# Designing a nanobody against an HPt domain-containing protein

The target is an HPt domain-containing protein from Carboxylicivirga.

Target sequence: MDVKNIFIKETSDNLAVLEQELVALVQPSKRALEIVIRTMHNIKGTAPMVGYNTLPIIAQPIEKAYNKALSSGEDIDHTMVDKTIHAVSILKDLLISEEAHTPQTKEEQKVLVDYFNSING

Starting nanobody, numbered sequentially along the chain: QVQLQESGGGLVQAGGSLRLSCAASGNIFDLYRMGWYRQAPGKEREFVAAILTTGSTFYADSVKGRFTISRDNAKNTVYLQMNSLKPEDTAVYYCASRLLSYWGQGTQVTVSS

Backbone model:
Amino acid sequence: MDVKNIFIKETSDNLAVLEQELVALVQPSKRALEIVIRTMHNIKGTAPMVGYNTLPIIAQPIEKAYNKALSSGEDIDHTMVDKTIHAVSILKDLLISEEAHTPQTKEEQKVLVDYFNSING
Amino acid sequence: QVQLQESGGGLVQAGGSLRLSCAASGNIFDLYRMGWYRQAPGKEREFVAAILTTGSTFYADSVKGRFTISRDNAKNTVYLQMNSLKPEDTAVYYCASRLLSYWGQGTQVTVSS
């Protein structure tokens, strides 16, 4: 299995675990925030090495927003977690094929990225 | 804003079935993830099931194989089919969106032994 296929499998597995953790939350937790940060950090750092240039565009603002929330000690924002779940679904689709984006999915990505950027200032 | 209304609760004997409905209004981003939570007297709220607009479903271990969540995206309605009900399923069931930012008023489910 080549390096790109290993990346796809491992990242798909990590995103599935993250999705399960976030969707089932009753309350957001510090543990959940740390899983988001680690997952997005790894995507941001490794995706370009195997030719995925769109994934970091989504992952970077999410990682930044969660690091800000963790360091500030403020209550976890339920809206932010919900938008992260939506972004994870988009990341999973893009991981299979960047050409799988539809016009609606591209618009959803834009709205989500803009949301996280507004949090980040 | 998001509005949520649950229906379909009631009293049922153990082993029976009920189907809950949740009529929702809101935009696609606020209704992307919809779910059911429940709270028994004196207990904390617990996750039951969730469904995404993509059709992906998620269940608490205690209800897997007995409960089925589904949604009609055109109607913004989510359903919870509850089969093989047990007295432990007795609770107020809440429809929620945006990870518990919005809740319905709840519908009582009571399972008699």

Every structure and effect on binding described here comes from computation, not experiment.

## CDR3 and CDR1

Round 1 makes R98G in CDR3. The starting binder has no reliable placement on the target, so Arg98 has no assignable partners. Relative to the start, the mutation makes the nanobody a poorer predicted binder. Placement stays uncertain, leaving no contacts to explain why.

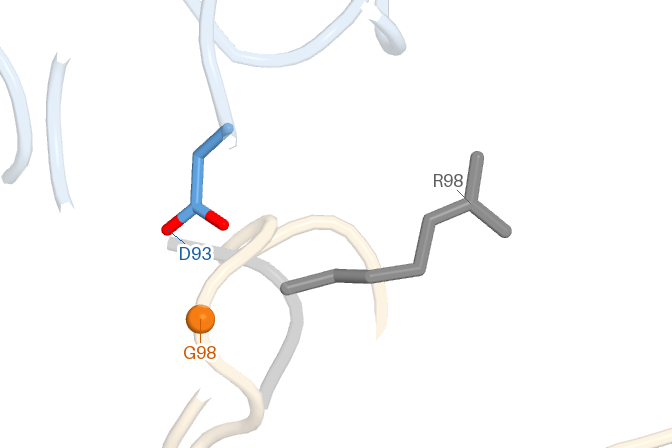
R98G near target Asp93, with the old binder overlaid on the new pose; old side chains are gray, new ones orange and target residues blue. In every panel, a dashed line is a polar contact in that particular model; a bond that most other predictions lack is treated as absent in the text.

Round 2 pairs I28R in CDR1 with L99F in CDR3, where the old contacts are likewise unknown. The variant reduces predicted binding. No convincing complex emerges, and the start remains the running best.

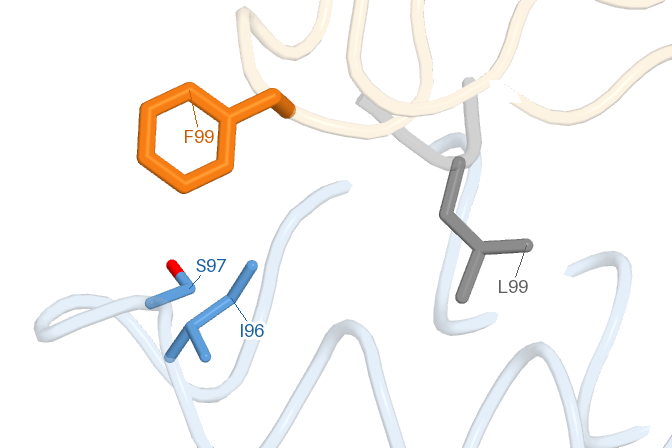
L99F near target Ile96 and Ser97, with the old binder overlaid on the new pose.

Round 3 makes Y32F and R33L, at CDR1 positions also without known partners. Modelled binding seems stronger, and the variant becomes the running best. Binder Phe32 now rests against target Ile85 and His86, and Leu33 against target Val23 and Ile85. Shedding a hydroxyl and a charge probably suits this largely nonpolar patch, though the two contributions cannot be separated.

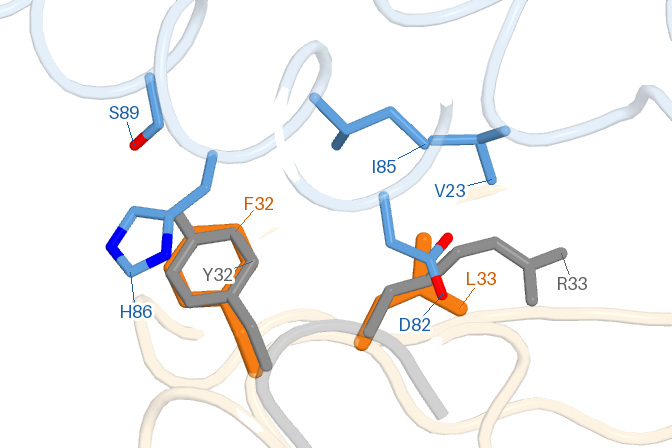
Y32F and R33L with target Val23, Asp82, Ile85, His86 and Ser89.

Round 4 makes S101K in CDR3, where the serine grazes target His78. Predicted affinity stays about where it was, and the mutation is not kept. The lysine only brushes target His78 and Thr79, apparently adding little, while binder Leu33 loses its contacts with target Val23 and Ile85.

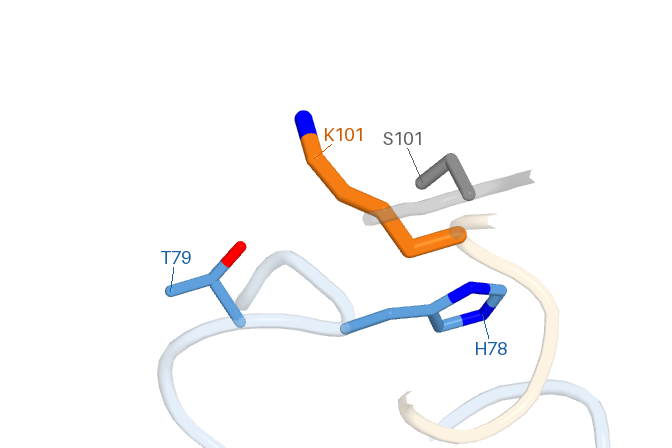
S101K with target His78 and Thr79.

## CDR2 and the other loops

Round 5 combines I28T with L52F. Binder Ile28 has no consistent partner, and Leu52 in CDR2 lightly touches target Glu19 and Ile85. The complex is predicted to form much less readily, and the binder's placement becomes uncertain. A phenyl ring might crowd position 52, but either mutation could be responsible.

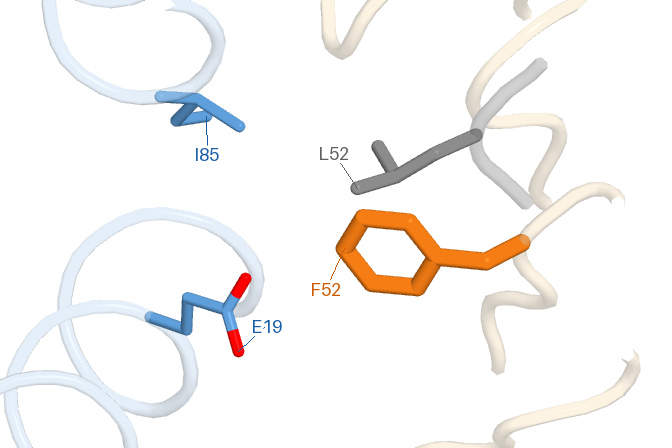
L52F with target Glu19 and Ile85.

Round 6 makes F58Q, R98N and L99N. Binder Phe58 lies against target Glu19, Gln20 and Val23. Binder Arg98 leans on target His78 and hydrogen-bonds to the backbone of target Leu22 and Leu25. Binder Leu99 contacts target Thr79 and Asp82, with hydrogen bonds from its backbone. Predicted affinity after these mutations: sharply reduced. No dependable arrangement remains, plausibly because the amides replace neither the nonpolar surface nor arginine's reach.

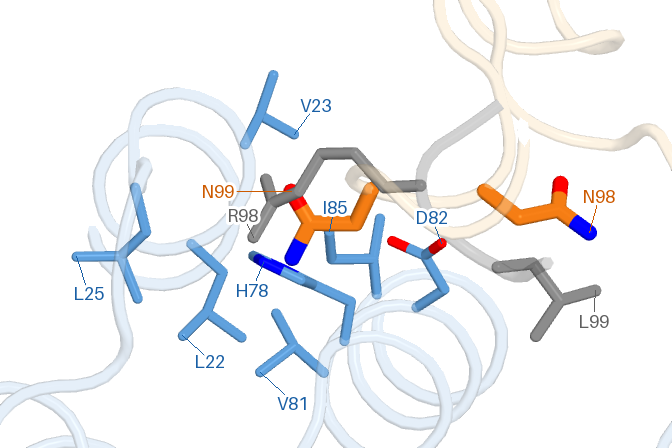
L99N and R98N overlaid on the earlier pose, with target Leu22, Val23, Leu25, His78, Val81, Asp82 and Ile85.

Round 7 makes F29D and L52G. Binder Phe29 touches target Val111, and Leu52 skims target Glu19 and Ile85. Relative to the running best, this is a far poorer predicted binder, with no settled position. A charge beside valine could be costly, as could a glycine that loosens CDR2.

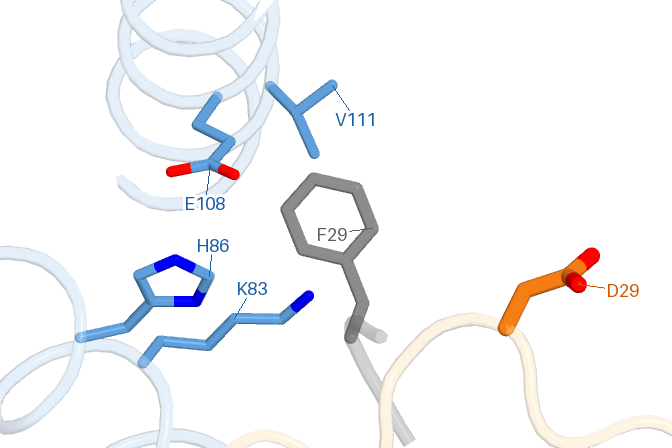
F29D overlaid on the earlier pose, with target Lys83, His86, Glu108 and Val111.

## CDR1 positions 32 and 33

Round 8 makes F32S, replacing the ring that rests on target Ile85 and His86. This reduces predicted binding, and the model no longer places the binder reliably. Serine is probably too small and polar to cover that helical surface.

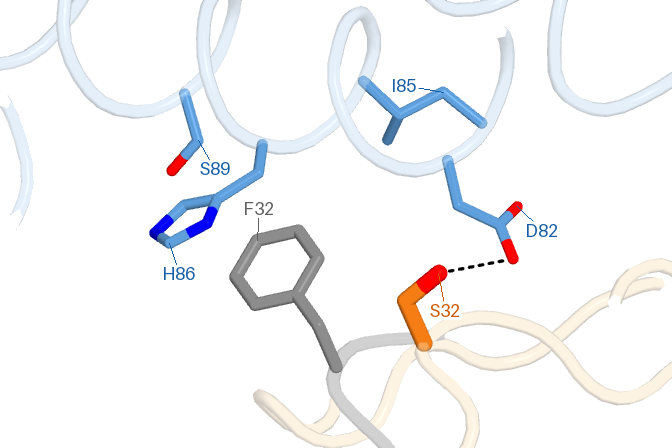
F32S with target Asp82, Ile85, His86 and Ser89.

Round 9 makes L33D, where the leucine meets target Val23 and Ile85. Modelled binding seems far weaker than for the running best, and the complex becomes ill-defined. Aspartate would have to give up water against nonpolar side chains, and target Asp82 nearby may repel it.

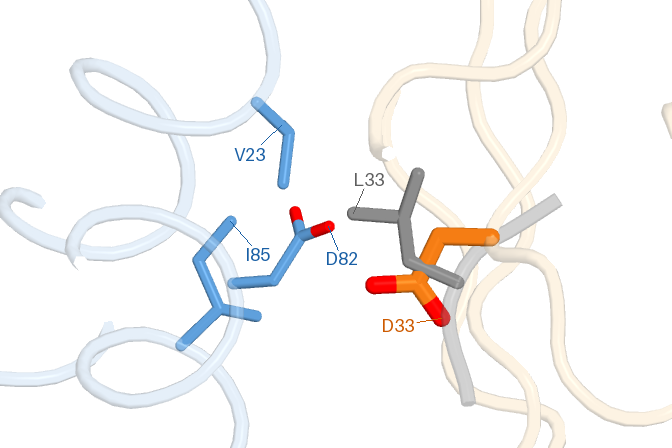
L33D with target Val23, Asp82 and Ile85.

## CDR3 and the fringe of CDR1

Round 10 makes L99A. The leucine sits against target Thr79 and Asp82, and its backbone hydrogen-bonds to both. Predicted affinity rises, giving a new running best. Ala99 makes only light contact with target His78 and Thr79, so its contacts do not explain the gain. Perhaps a smaller side chain lets the loop settle more comfortably.

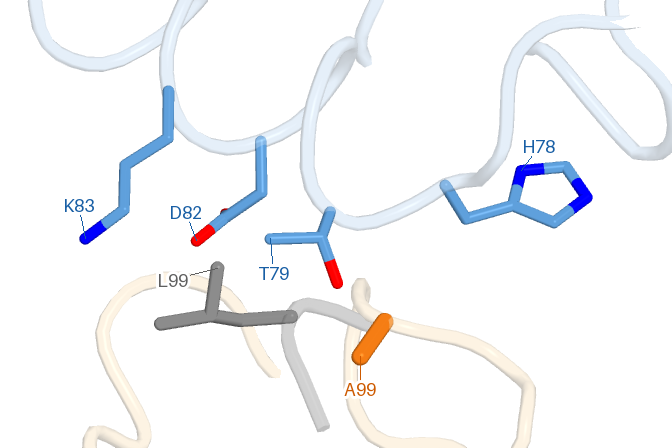
L99A with target His78, Thr79, Asp82 and Lys83.

Round 11 makes F29S, L31I and L100P, at positions with no persistent target contact in the running best. The complex is expected to form much more readily, and all three are carried forward. The new residues also stay clear of the target. Elsewhere, the backbone of binder Tyr59 gains a hydrogen bond to target Gln20, Ala99 settles against target Thr79, and binder Tyr37 leaves target Val26. The effect is presumably indirect, perhaps through proline stiffening CDR3, but no mutation can be singled out.

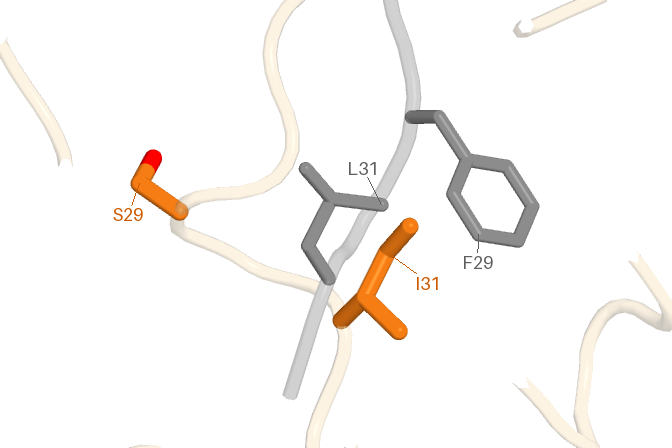
F29S and L31I, with the old binder overlaid on the new pose and no target residue close enough to draw.

Round 12 makes R98V. The arginine now hydrogen-bonds to the backbone of target Leu22, Val23 and Leu25, rests on and hydrogen-bonds to target His78, and forms a salt bridge with target Asp82. Predicted affinity after the mutation: reduced. Valine finds nonpolar contact with target Val23, Val81, Asp82 and Ile85, and the backbone of binder Phe32 and Leu33 gains hydrogen bonds to Asp82, but the previous round's gains at Tyr59 and Ala99 vanish. The new contacts apparently cannot replace arginine's polar network.

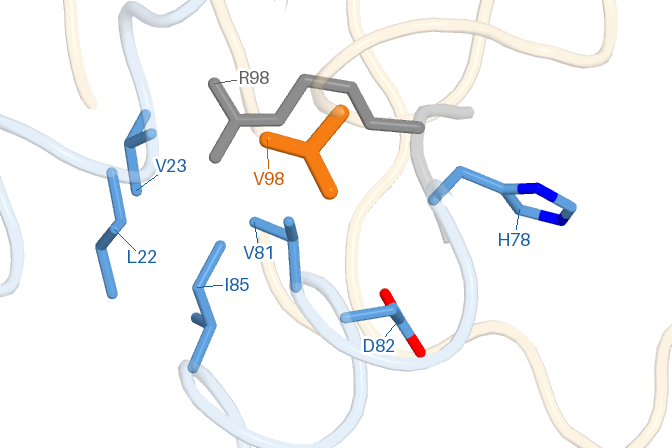
R98V with target Leu22, Val23, His78, Val81, Asp82 and Ile85, the old binder overlaid on the new pose.

Round 13 combines I28T and S101K, where neither old residue holds a lasting contact. The pair makes a much poorer predicted binder. The new residues find no steady partners either, but binder Leu33 leaves target Val23, and Arg98 trades hydrogen bonds with target His78 and the Leu25 backbone for one with the Ala24 backbone. S101K alone was about neutral on an earlier design, and I28T also featured in round 5, so suspicion falls on I28T, though it is never tested alone.

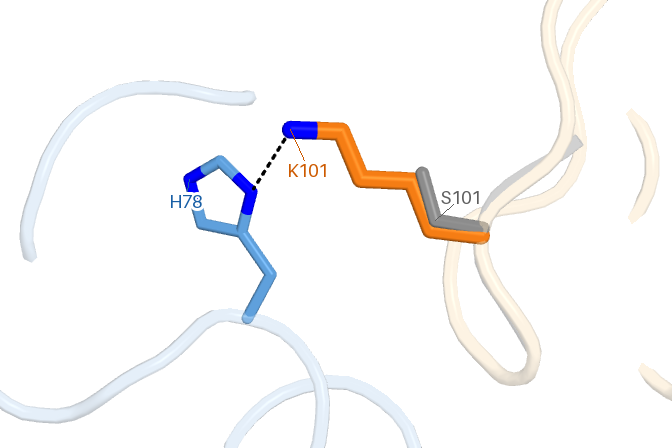
S101K with target His78, the old binder overlaid on the new pose.

## CDR2 and neighboring contacts

Round 14 makes F58A, removing the ring that lies across target Glu19, Gln20 and Val23. The variant greatly reduces predicted binding and has no well-defined docking position. A methyl group probably leaves this stretch of helix uncovered, which would also fit the result with glutamine in round 6.

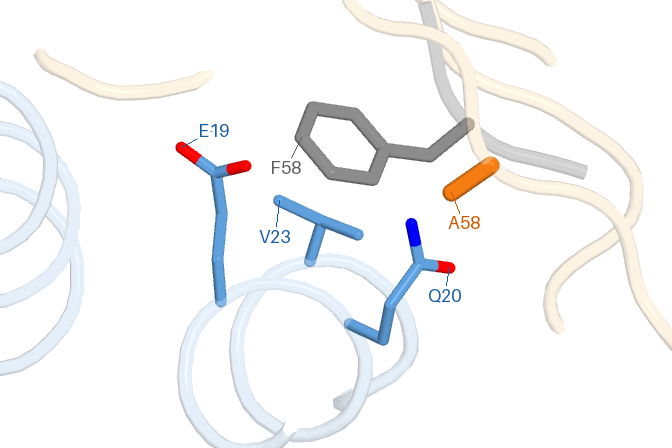
F58A with target Glu19, Gln20 and Val23.

Round 15 makes S56K, at a serine with no regular target partner. Modelled binding seems level with the running best, which is retained. The lysine forms a salt bridge with target Glu19 but also approaches target Lys92, so attraction and repulsion may cancel.

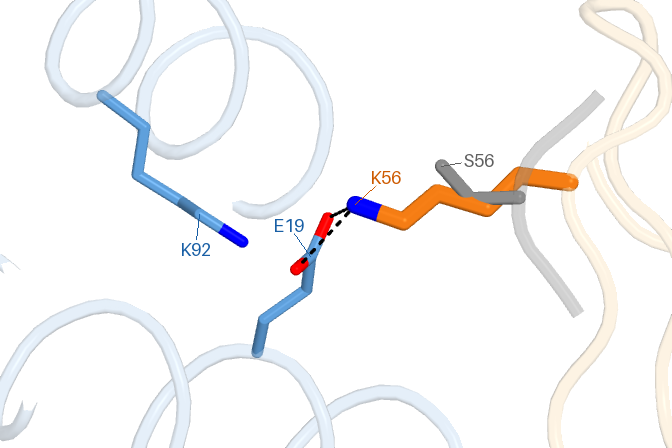
S56K with target Glu19 and Lys92.

Round 16 makes L33M, A50R and A99V. Binder Leu33 contacts target Val23, Ala50 just reaches it, and Ala99 sits against target His78 and Thr79. Predicted affinity falls steeply, and the binder's position becomes unclear. A bulky, charged arginine beside Val23 is a plausible cause, although methionine or valine could also disturb the fit.

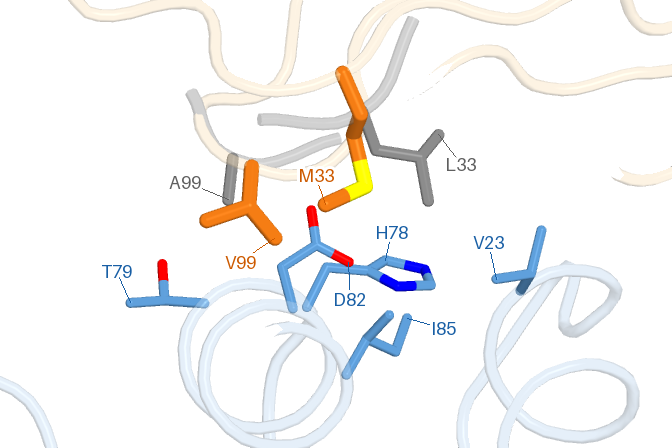
A99V and L33M overlaid on the earlier pose, with target Val23, His78, Thr79, Asp82 and Ile85.

## The whole interface

The best design overall comes from round 11 and carries F29S, L31I, Y32F, R33L, L99A and L100P. It is predicted to bind far better than the start, with a confidently modelled interface.

Final sequence: QVQLQESGGGLVQAGGSLRLSCAASGNISDIFLMGWYRQAPGKEREFVAAILTTGSTFYADSVKGRFTISRDNAKNTVYLQMNSLKPEDTAVYYCASRAPSYWGQGTQVTVSS

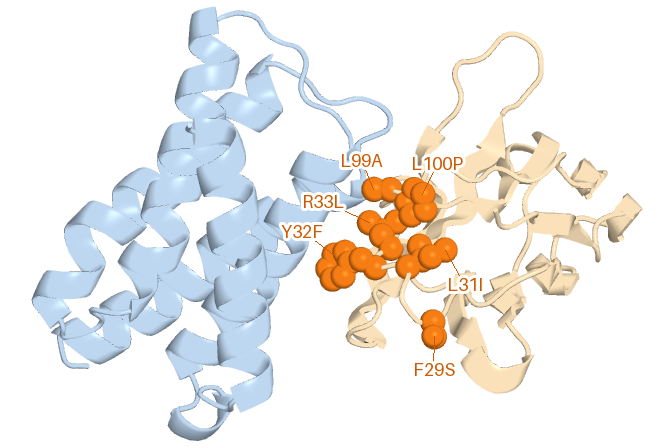
The final complex, with the target pale blue, the binder pale orange and side chains that differ from the start as orange spheres.

The predictions favor nonpolar cover for the target's helices around Val23 and Ile85. On the binder, that means phenylalanine at 58 against target Glu19, Gln20 and Val23, phenylalanine at 32 against target Asp82, Ile85 and His86, and leucine at 33 against Val23. Framework Phe47, never varied, also meets target Val23 and Ala24.

They also favor arginine at binder position 98, long enough to link the target's backbone at Leu22, Val23 and Leu25 with His78 and Asp82. Next door, alanine suits position 99 better than leucine. Ser29, Ile31 and Pro100 are favored as a set, despite making no steady target contact.

The changes to avoid, by these predictions, are shrinking the rings at 32 or 58, putting an acidic residue at 33, and swapping Arg98 for a short side chain. Lysine at 56 or 101 brings no predicted gain, and changes at 28, 50 and 52 deserve caution, though they are tested only in combinations.